Engineer: The target is a VOC domain-containing protein from the Terrabacteria group: MNQTLEVAFLGVSDVDVSKDFYTRAGFNPDHDSVVHEGLRFVQMTPPGSGCSIAFGEGITEVVPGGAHLMLCADDITAARQHLLDAGFDVSEVDVQPWGHFVYFSDPDGNRWNVQYLPHRHTND

The starting nanobody, numbered sequentially along its chain, is: QLQLVESGGGLVQAGGSLRLSCTASGSTYYEGWFRQGPGKEREFVAYINLILGKTYYADSVKGRFTISRDNAKNTLYLQMNSLKSEDTAVYYCAAVRMGRIFELVWGKGTRVTVSS

Structure prediction before any mutation:
């Protein structure tokens, strides 16, 4: 059975603050829909990803700040610079034998890293 | 491509009951009922969060209306009891699904008239 992970729900405390943060991080703001007072859906997708994040009002019980998520990038230096230019507090590049990583957090403390995996880029 | 079809509206005397139905053409995450009375804005009535299995009601209908779902038929129900003239409205169902294709869909509505 082949399956895809389509949407991951994040806990956030302020939907507009988080939408702005993820827009500056490079996520596409695919949808922002208010069905009624207290019921709002925001869906955002990293370019090239088949999986989105979602947050909003009345849609999840996920506690703000509890997520640990990872992105892959082809160019870790460019990815880090983009985040720095957007005003993020971004770690130095962490170089390991299995990959290169940078780390950042969203306003609620949801943790992210961006990773470059050398073996994905040989002869591709 | 998600479609919603309401039915069950009609004329009923105050104190009476009606059951509205809304059949969805596909899977959803959230389903709800809203209504618009004469000269009023559309207002929330009840919804069910199918991910969490939780139901929510507007204060004006709490204790009188019950939202429920038949998952085998993809059909949402609104059981309306102890109807009042203030419940006269066009009732709309709405559904949301999220994923690769986001869809927010409203039905065309079914009219409920509560007479004295």

Analyst: All structures and binding effects here are computed predictions, not measurements.

Engineer: The first variant changes binder tyrosine 47 to threonine, phenylalanine 102 to histidine and leucine 104 to phenylalanine. Tyr47 touches target Leu39, while in CDR3, Phe102 meets target His31 and Ser33, and Leu104 target Val35. Does this undermine the starting design?

Analyst: Yes, predicted binding weakens. No reliable pose emerges, so contacts cannot explain why.

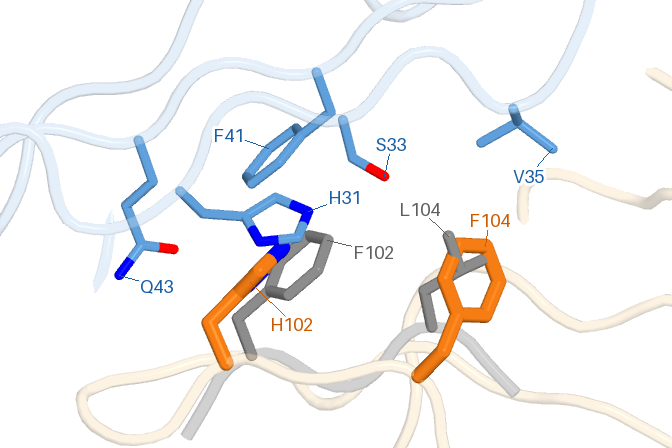
Phenylalanine 102 to histidine and leucine 104 to phenylalanine, old side chains gray and new orange, with target His31, Ser33 and Val35 in blue. These views use one predicted model apiece and draw its polar contacts as dashes; a bond that most other predictions lack is treated as absent in the text.

Engineer: Assume we change asparagine 49 to leucine, valine 96 to isoleucine and glycine 99 to alanine. Asn49 grazes target Gly58 and Ile59, Val96 meets target Phe41, and Gly99's backbone hydrogen-bonds to target Gln43. Does binding drop?

Analyst: No, it's predicted to rise, making this the baseline. Leu49 contacts target Phe41 and Ile59, Ile96 adds target Val35, and Ala99 has no stable partner. The pose shifts, and binder Arg100's backbone now bonds to target Gln43. Greater hydrophobic burial may help, but no edit is isolated.

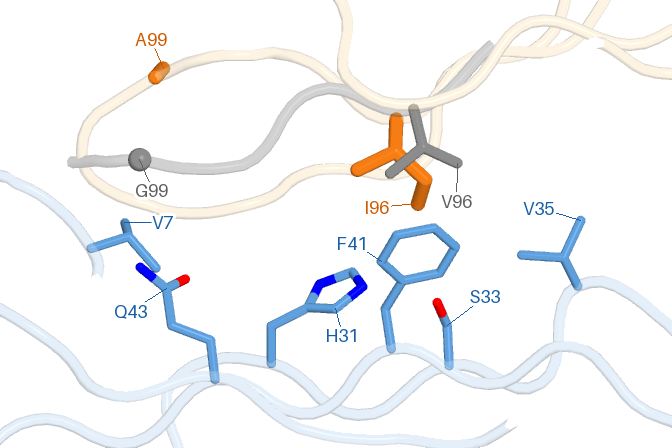
Valine 96 to isoleucine and glycine 99 to alanine, with target Val35, Phe41 and Gln43.

Engineer: Take tyrosine 47 to glutamate, isoleucine 96 to tyrosine and arginine 100 to isoleucine. Tyr47 touches target His36 and Leu39, Ile96 target Val35 and Phe41, and Arg100 hydrogen-bonds to target Gln43, Ser49, Gly50 and Ser52. Claim: this binds better. Agree?

Analyst: Disagree; it's predicted to bind worse. Glu47 and Tyr96 bond to target His36 and His31 respectively, but Ile100 keeps only the backbone bond to target Gln43. Losing arginine's polar contacts may outweigh the gains.

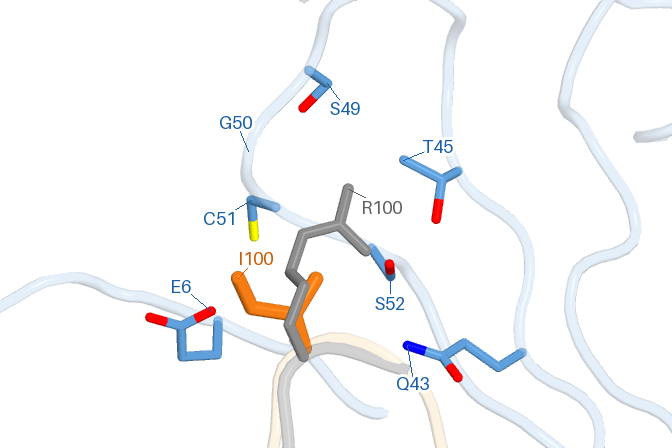
Arginine 100 to isoleucine, with target Gln43, Ser49, Gly50 and Ser52.

Engineer: Consider tyrosine 30 to tryptophan, tyrosine 47 to histidine and isoleucine 96 to threonine. Tyr30, in CDR1, covers target Val35, Leu39 and Phe41; the others sit as before. Stronger or weaker?

Analyst: Neither; predicted binding is similar, and the baseline stays. Trp30 covers the same patch, His47 bonds to target His36, and Thr96 keeps only target Phe41. Binder Tyr29 gains target Phe41 and Ile59, perhaps offsetting losses elsewhere.

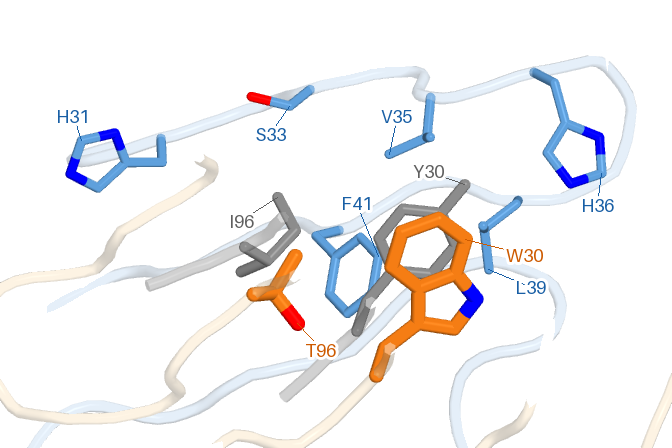
Tyrosine 30 to tryptophan and isoleucine 96 to threonine, with target Val35, Leu39 and Phe41.

Engineer: Binder Phe102 nestles among target Val7, His31, Phe41, Gln43 and Ala54. Does phenylalanine 102 to isoleucine undermine the baseline?

Analyst: Yes, modelled binding suffers, and the pose becomes uncertain. A branched side chain probably cannot replace a flat ring against these strands.

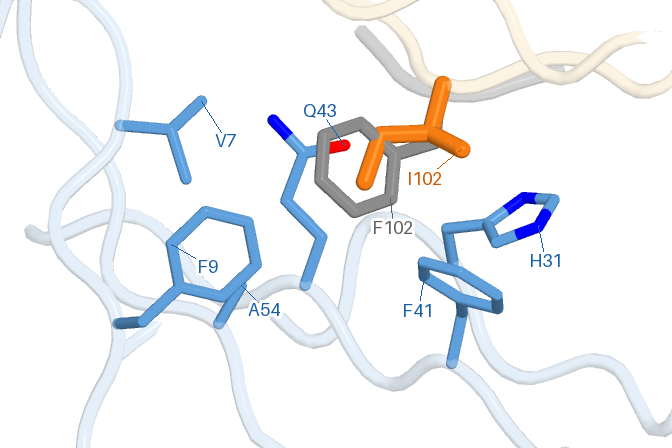
Phenylalanine 102 to isoleucine, with target Val7, His31 and Gln43.

Engineer: Assume tyrosine 30 to phenylalanine, isoleucine 51 to methionine and phenylalanine 102 to leucine. Ile51, in CDR2, touches target Phe9 and Ile59; both rings sit as described. Does binding drop?

Analyst: Yes, it's predicted to drop, with no dependable pose. Losing ring 102 is the likeliest cause, since that hurts on its own.

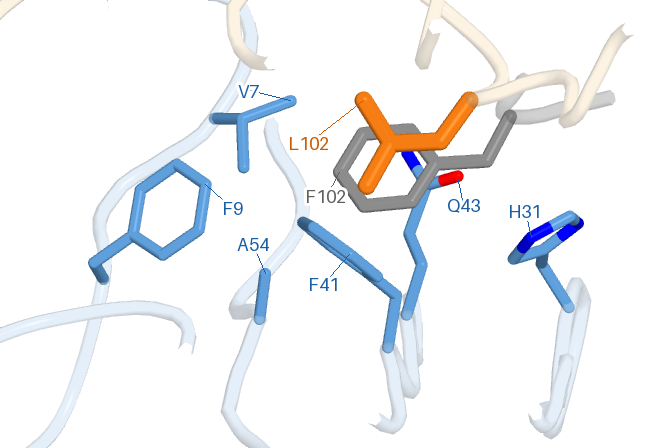
Phenylalanine 102 to leucine, with target Val7, His31 and Gln43.

Engineer: Binder Tyr47 rests against target His36 and Leu39. Claim: tyrosine 47 to histidine alone binds better. Agree?

Analyst: Disagree; the prediction is about equal, so tyrosine stays. His47 keeps target Leu39 but loses His36, suggesting a smaller ring suffices.

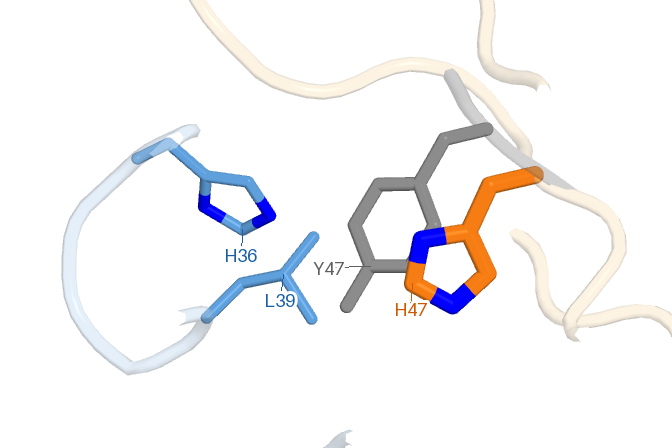
Tyrosine 47 to histidine, with target His36 and Leu39.

Engineer: Next are arginine 100 to asparagine, phenylalanine 102 to threonine and leucine 104 to threonine. Arg100 holds its hydrogen bonds, Phe102 its strand contacts, and Leu104 touches target Ser33. Stronger or weaker?

Analyst: Predicted to be far weaker, without a credible pose. Small polar residues probably strip CDR3 of both reach and packing.

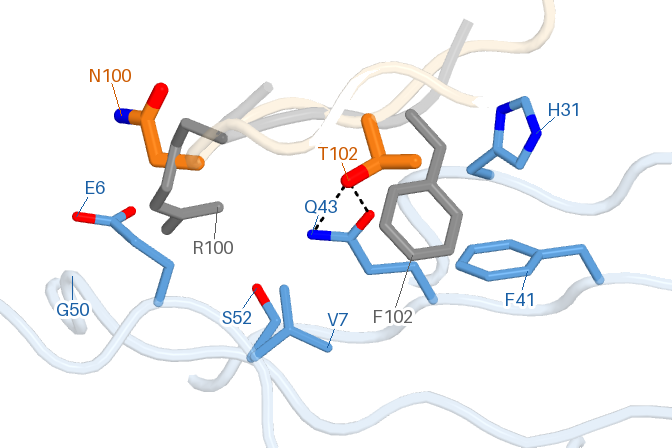
Phenylalanine 102 to threonine and arginine 100 to asparagine, with target His31, Gln43 and Gly50.

Engineer: Try tyrosine 30 to leucine, arginine 100 to tyrosine and glutamate 103 to leucine. Tyr30 covers the target's Phe41 patch, Arg100 reaches its Gly50 loop, and Glu103 brushes its His31. Does this undermine the baseline?

Analyst: Yes, computed binding weakens. The pose is unresolved, so blaming the lost ring or arginine is conjecture.

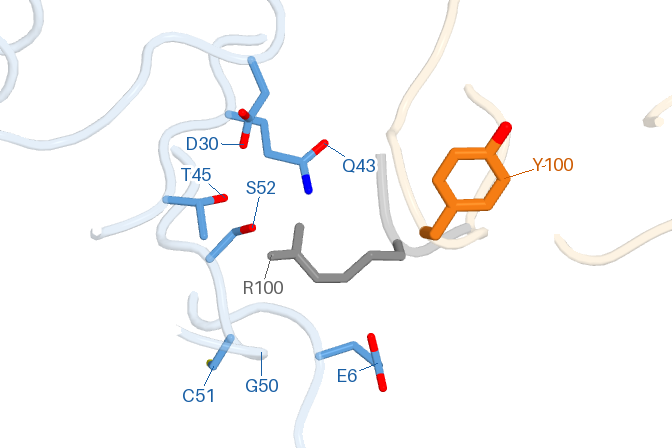
Arginine 100 to tyrosine, with target Glu6, Asp30 and Gly50.

Engineer: Assume leucine 104 to tyrosine, where leucine touches only target Ser33. Does binding drop?

Analyst: No, it's predicted to rise sharply, and this becomes the baseline. Tyr104 spans target Ser33 and Val35, so the broader ring probably covers that strand better. Other contacts rearrange too: binder Tyr29 gains target Phe41 and Ile59, while binder Ile96 loses target Val35.

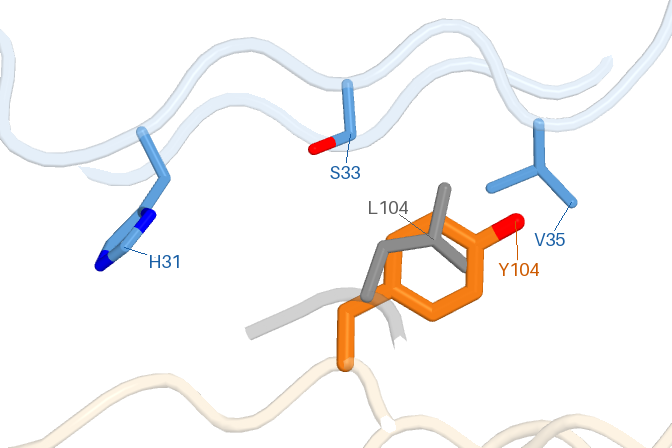
Leucine 104 to tyrosine, with target His31, Ser33 and Val35.

Engineer: Binder Gly53, in CDR2, has no lasting target contact. Claim: glycine 53 to aspartate binds better. Agree?

Analyst: Disagree; it's predicted about equal and isn't kept. Aspartate finds no partner either, presumably facing solvent.

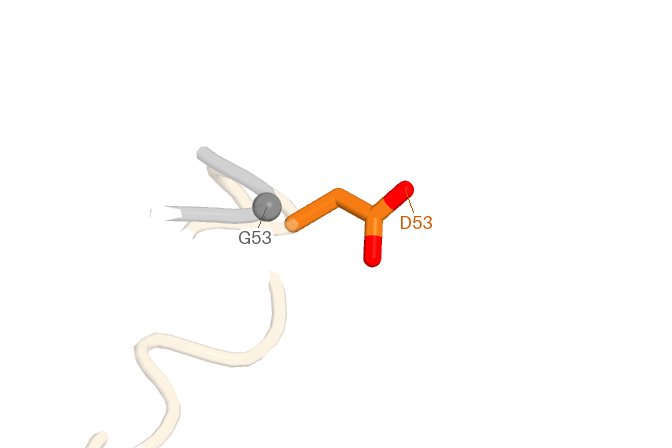
Glycine 53 to aspartate, with no target residue near enough to draw.

Engineer: Consider tyrosine 30 to isoleucine, leucine 49 to serine and arginine 100 to histidine. Tyr30 covers its usual patch, Leu49 now just skims target Phe41, Gly58 and Ile59, and Arg100's contacts include target Glu6 and a salt bridge to target Asp30. Stronger or weaker?

Analyst: Predicted to be much weaker, with no trustworthy pose. Histidine, shorter and mostly neutral, probably cannot keep that bridge, though all three edits may contribute.

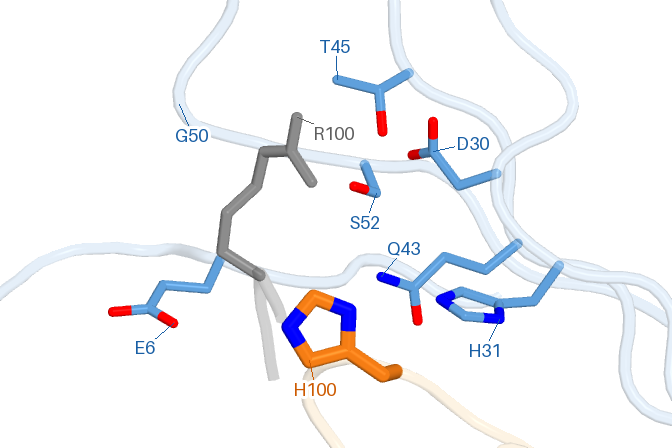
Arginine 100 to histidine, overlaid on the baseline pose, with target Glu6, Asp30 and Gln43.

Engineer: Take tyrosine 29 to arginine, tyrosine 56 to lysine and isoleucine 96 to leucine. Tyr29 touches target Phe9, Phe41 and Ile59, Tyr56 target His36, and Ile96 target Phe41. Does this undermine the baseline?

Analyst: Yes, severely, the predictions say, and no clear pose remains. Placing a charge against hydrophobic residues may be costly.

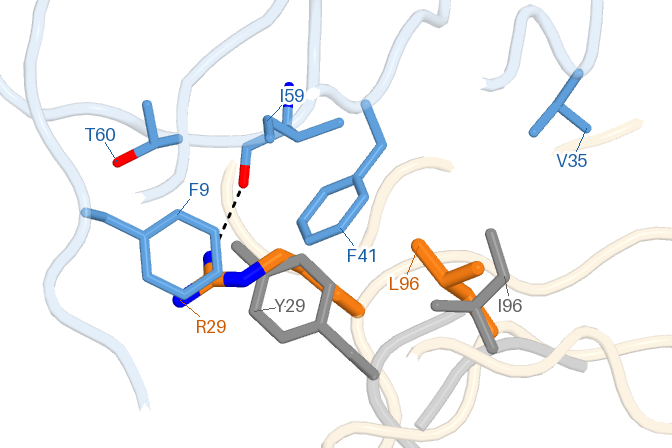
Tyrosine 29 to arginine and isoleucine 96 to leucine, with target Phe9, Phe41 and Ile59.

Engineer: Assume we revert isoleucine 96 to valine, at its contact with target Phe41. Does binding drop?

Analyst: Yes, it's predicted to drop. Valine touches the same residue, so the contacts don't explain the loss.

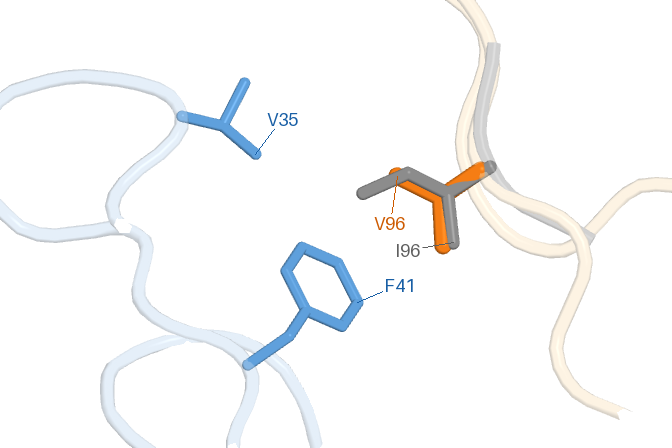
Isoleucine 96 to valine, with target Val35 and Phe41.

Engineer: Try tyrosine 29 to arginine, alanine 99 to proline and arginine 100 to lysine. Ala99's backbone now bonds to target Gln43; Tyr29 and Arg100 sit as before. Claim: this binds better. Agree?

Analyst: Disagree; it's predicted to bind far worse, with no settled pose. Proline lacks an amide hydrogen and could disrupt backbone bonding, but the other edits are suspects too.

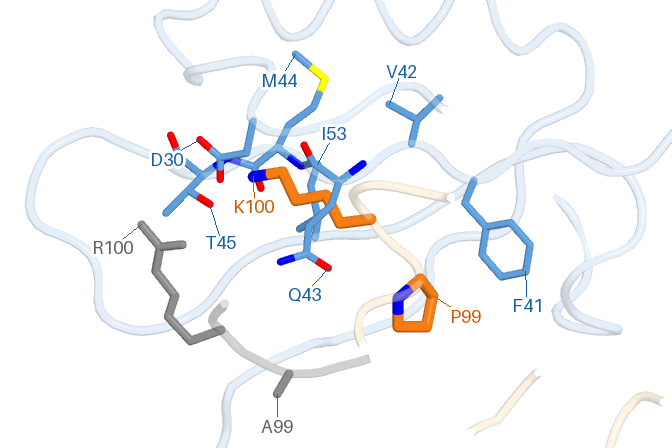
Arginine 100 to lysine and alanine 99 to proline, overlaid on the baseline pose, with target Asp30 and Gln43.

Engineer: Consider leucine 52 to asparagine, alanine 99 to asparagine and arginine 100 to methionine. Leu52 touches target Thr60 and Glu61; the other two bond to target Gln43. Stronger or weaker?

Analyst: Far weaker in the prediction, and the placement is uncertain. Methionine cannot form the salt bridge to target Asp30, which may contribute.

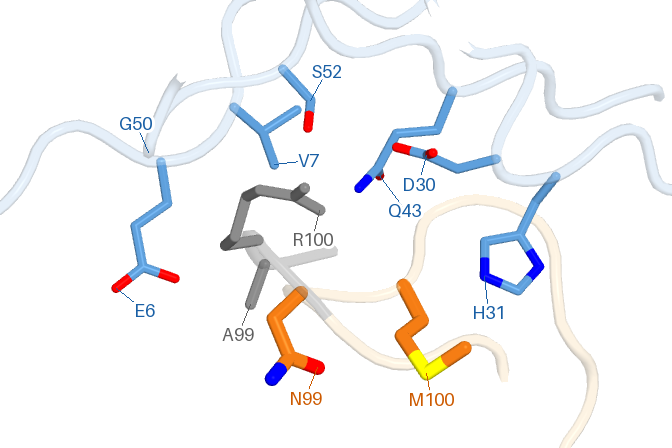
Arginine 100 to methionine and alanine 99 to asparagine, overlaid on the baseline pose, with target Glu6, Asp30 and Gln43.

Engineer: Take leucine 49 to glutamate, methionine 98 to phenylalanine and phenylalanine 102 to serine. Leu49 skims the target, Met98 touches target Phe9 and Phe41, and Phe102 target His31, Phe41 and Gln43. Does this undermine the baseline?

Analyst: Yes, predicted binding falls steeply. Glu49 finds no partner, Phe98 adds target Val7, and Ser102 hydrogen-bonds to target His31 and Gln43. Those bonds apparently cannot replace the ring's packing.

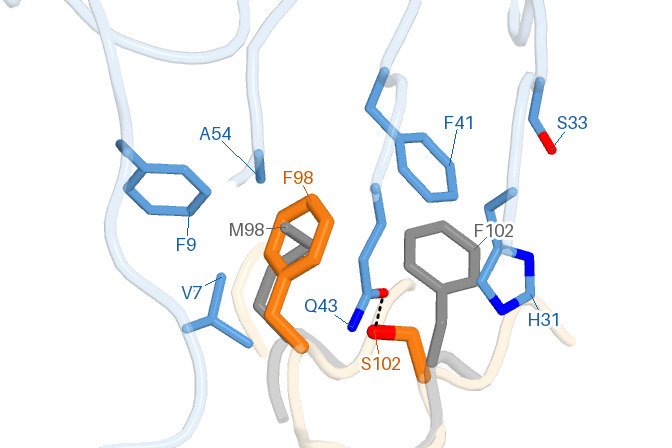
Methionine 98 to phenylalanine and phenylalanine 102 to serine, with target Val7, His31 and Gln43.

Engineer: Assume tyrosine 30 to phenylalanine, isoleucine 51 to glutamine and threonine 55 to isoleucine. Tyr30 covers target Val35, Leu39 and Phe41; the others have no stable contact. Does binding drop?

Analyst: No, it's predicted to rise, and all three edits are kept. Phe30 covers the same patch, suggesting the hydroxyl is dispensable. Gln51 only grazes target Phe9 and Ile55 has no partner, leaving the gain unexplained.

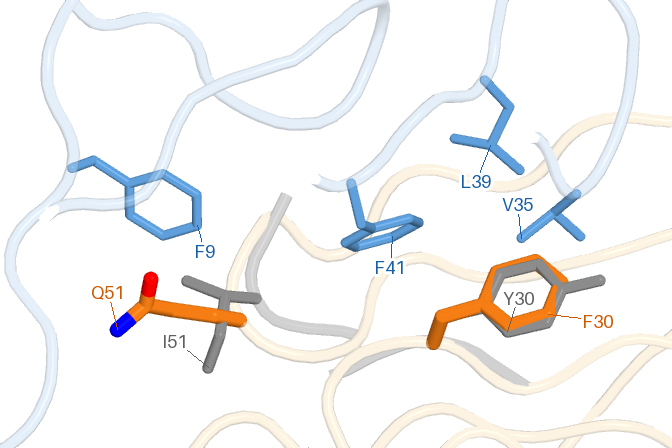
Tyrosine 30 to phenylalanine and isoleucine 51 to glutamine, with target Phe9, Val35, Leu39 and Phe41.

Engineer: Which design is best overall?

Analyst: That one, carrying Phe30, Leu49, Gln51, Ile55, Ile96, Ala99 and Tyr104. It has a confidently modelled interface and is predicted to bind far better than the start: QLQLVESGGGLVQAGGSLRLSCTASGSTYFEGWFRQGPGKEREFVAYILLQLGKIYYADSVKGRFTISRDNAKNTLYLQMNSLKSEDTAVYYCAAIRMARIFEYVWGKGTRVTVSS

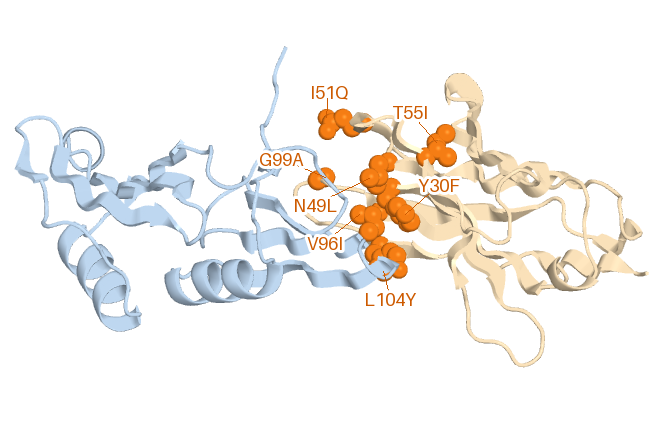
The final complex, target pale blue and binder pale orange, with side chains that differ from the start as orange spheres.

Engineer: What does this target want from a binder?

Analyst: The predictions favor hydrophobic cover over target Phe9, Val35, Leu39 and Phe41, supplied by binder rings at 29 and 30 together with Ile96 and Met98. Single edits give the clearest support, favoring binder Phe102 over isoleucine, Tyr104 over leucine and Ile96 over valine.

They also favor keeping the backbone bonds from binder 99 and 100 to target Gln43, and arginine at 100, although it is only ever replaced alongside other edits. The binder tolerates histidine at 47 and aspartate at 53. The changes to avoid are losing phenylalanine at 102 and, less certainly, replacing Arg100, removing the ring at 30, or introducing arginine at 29 or proline at 99.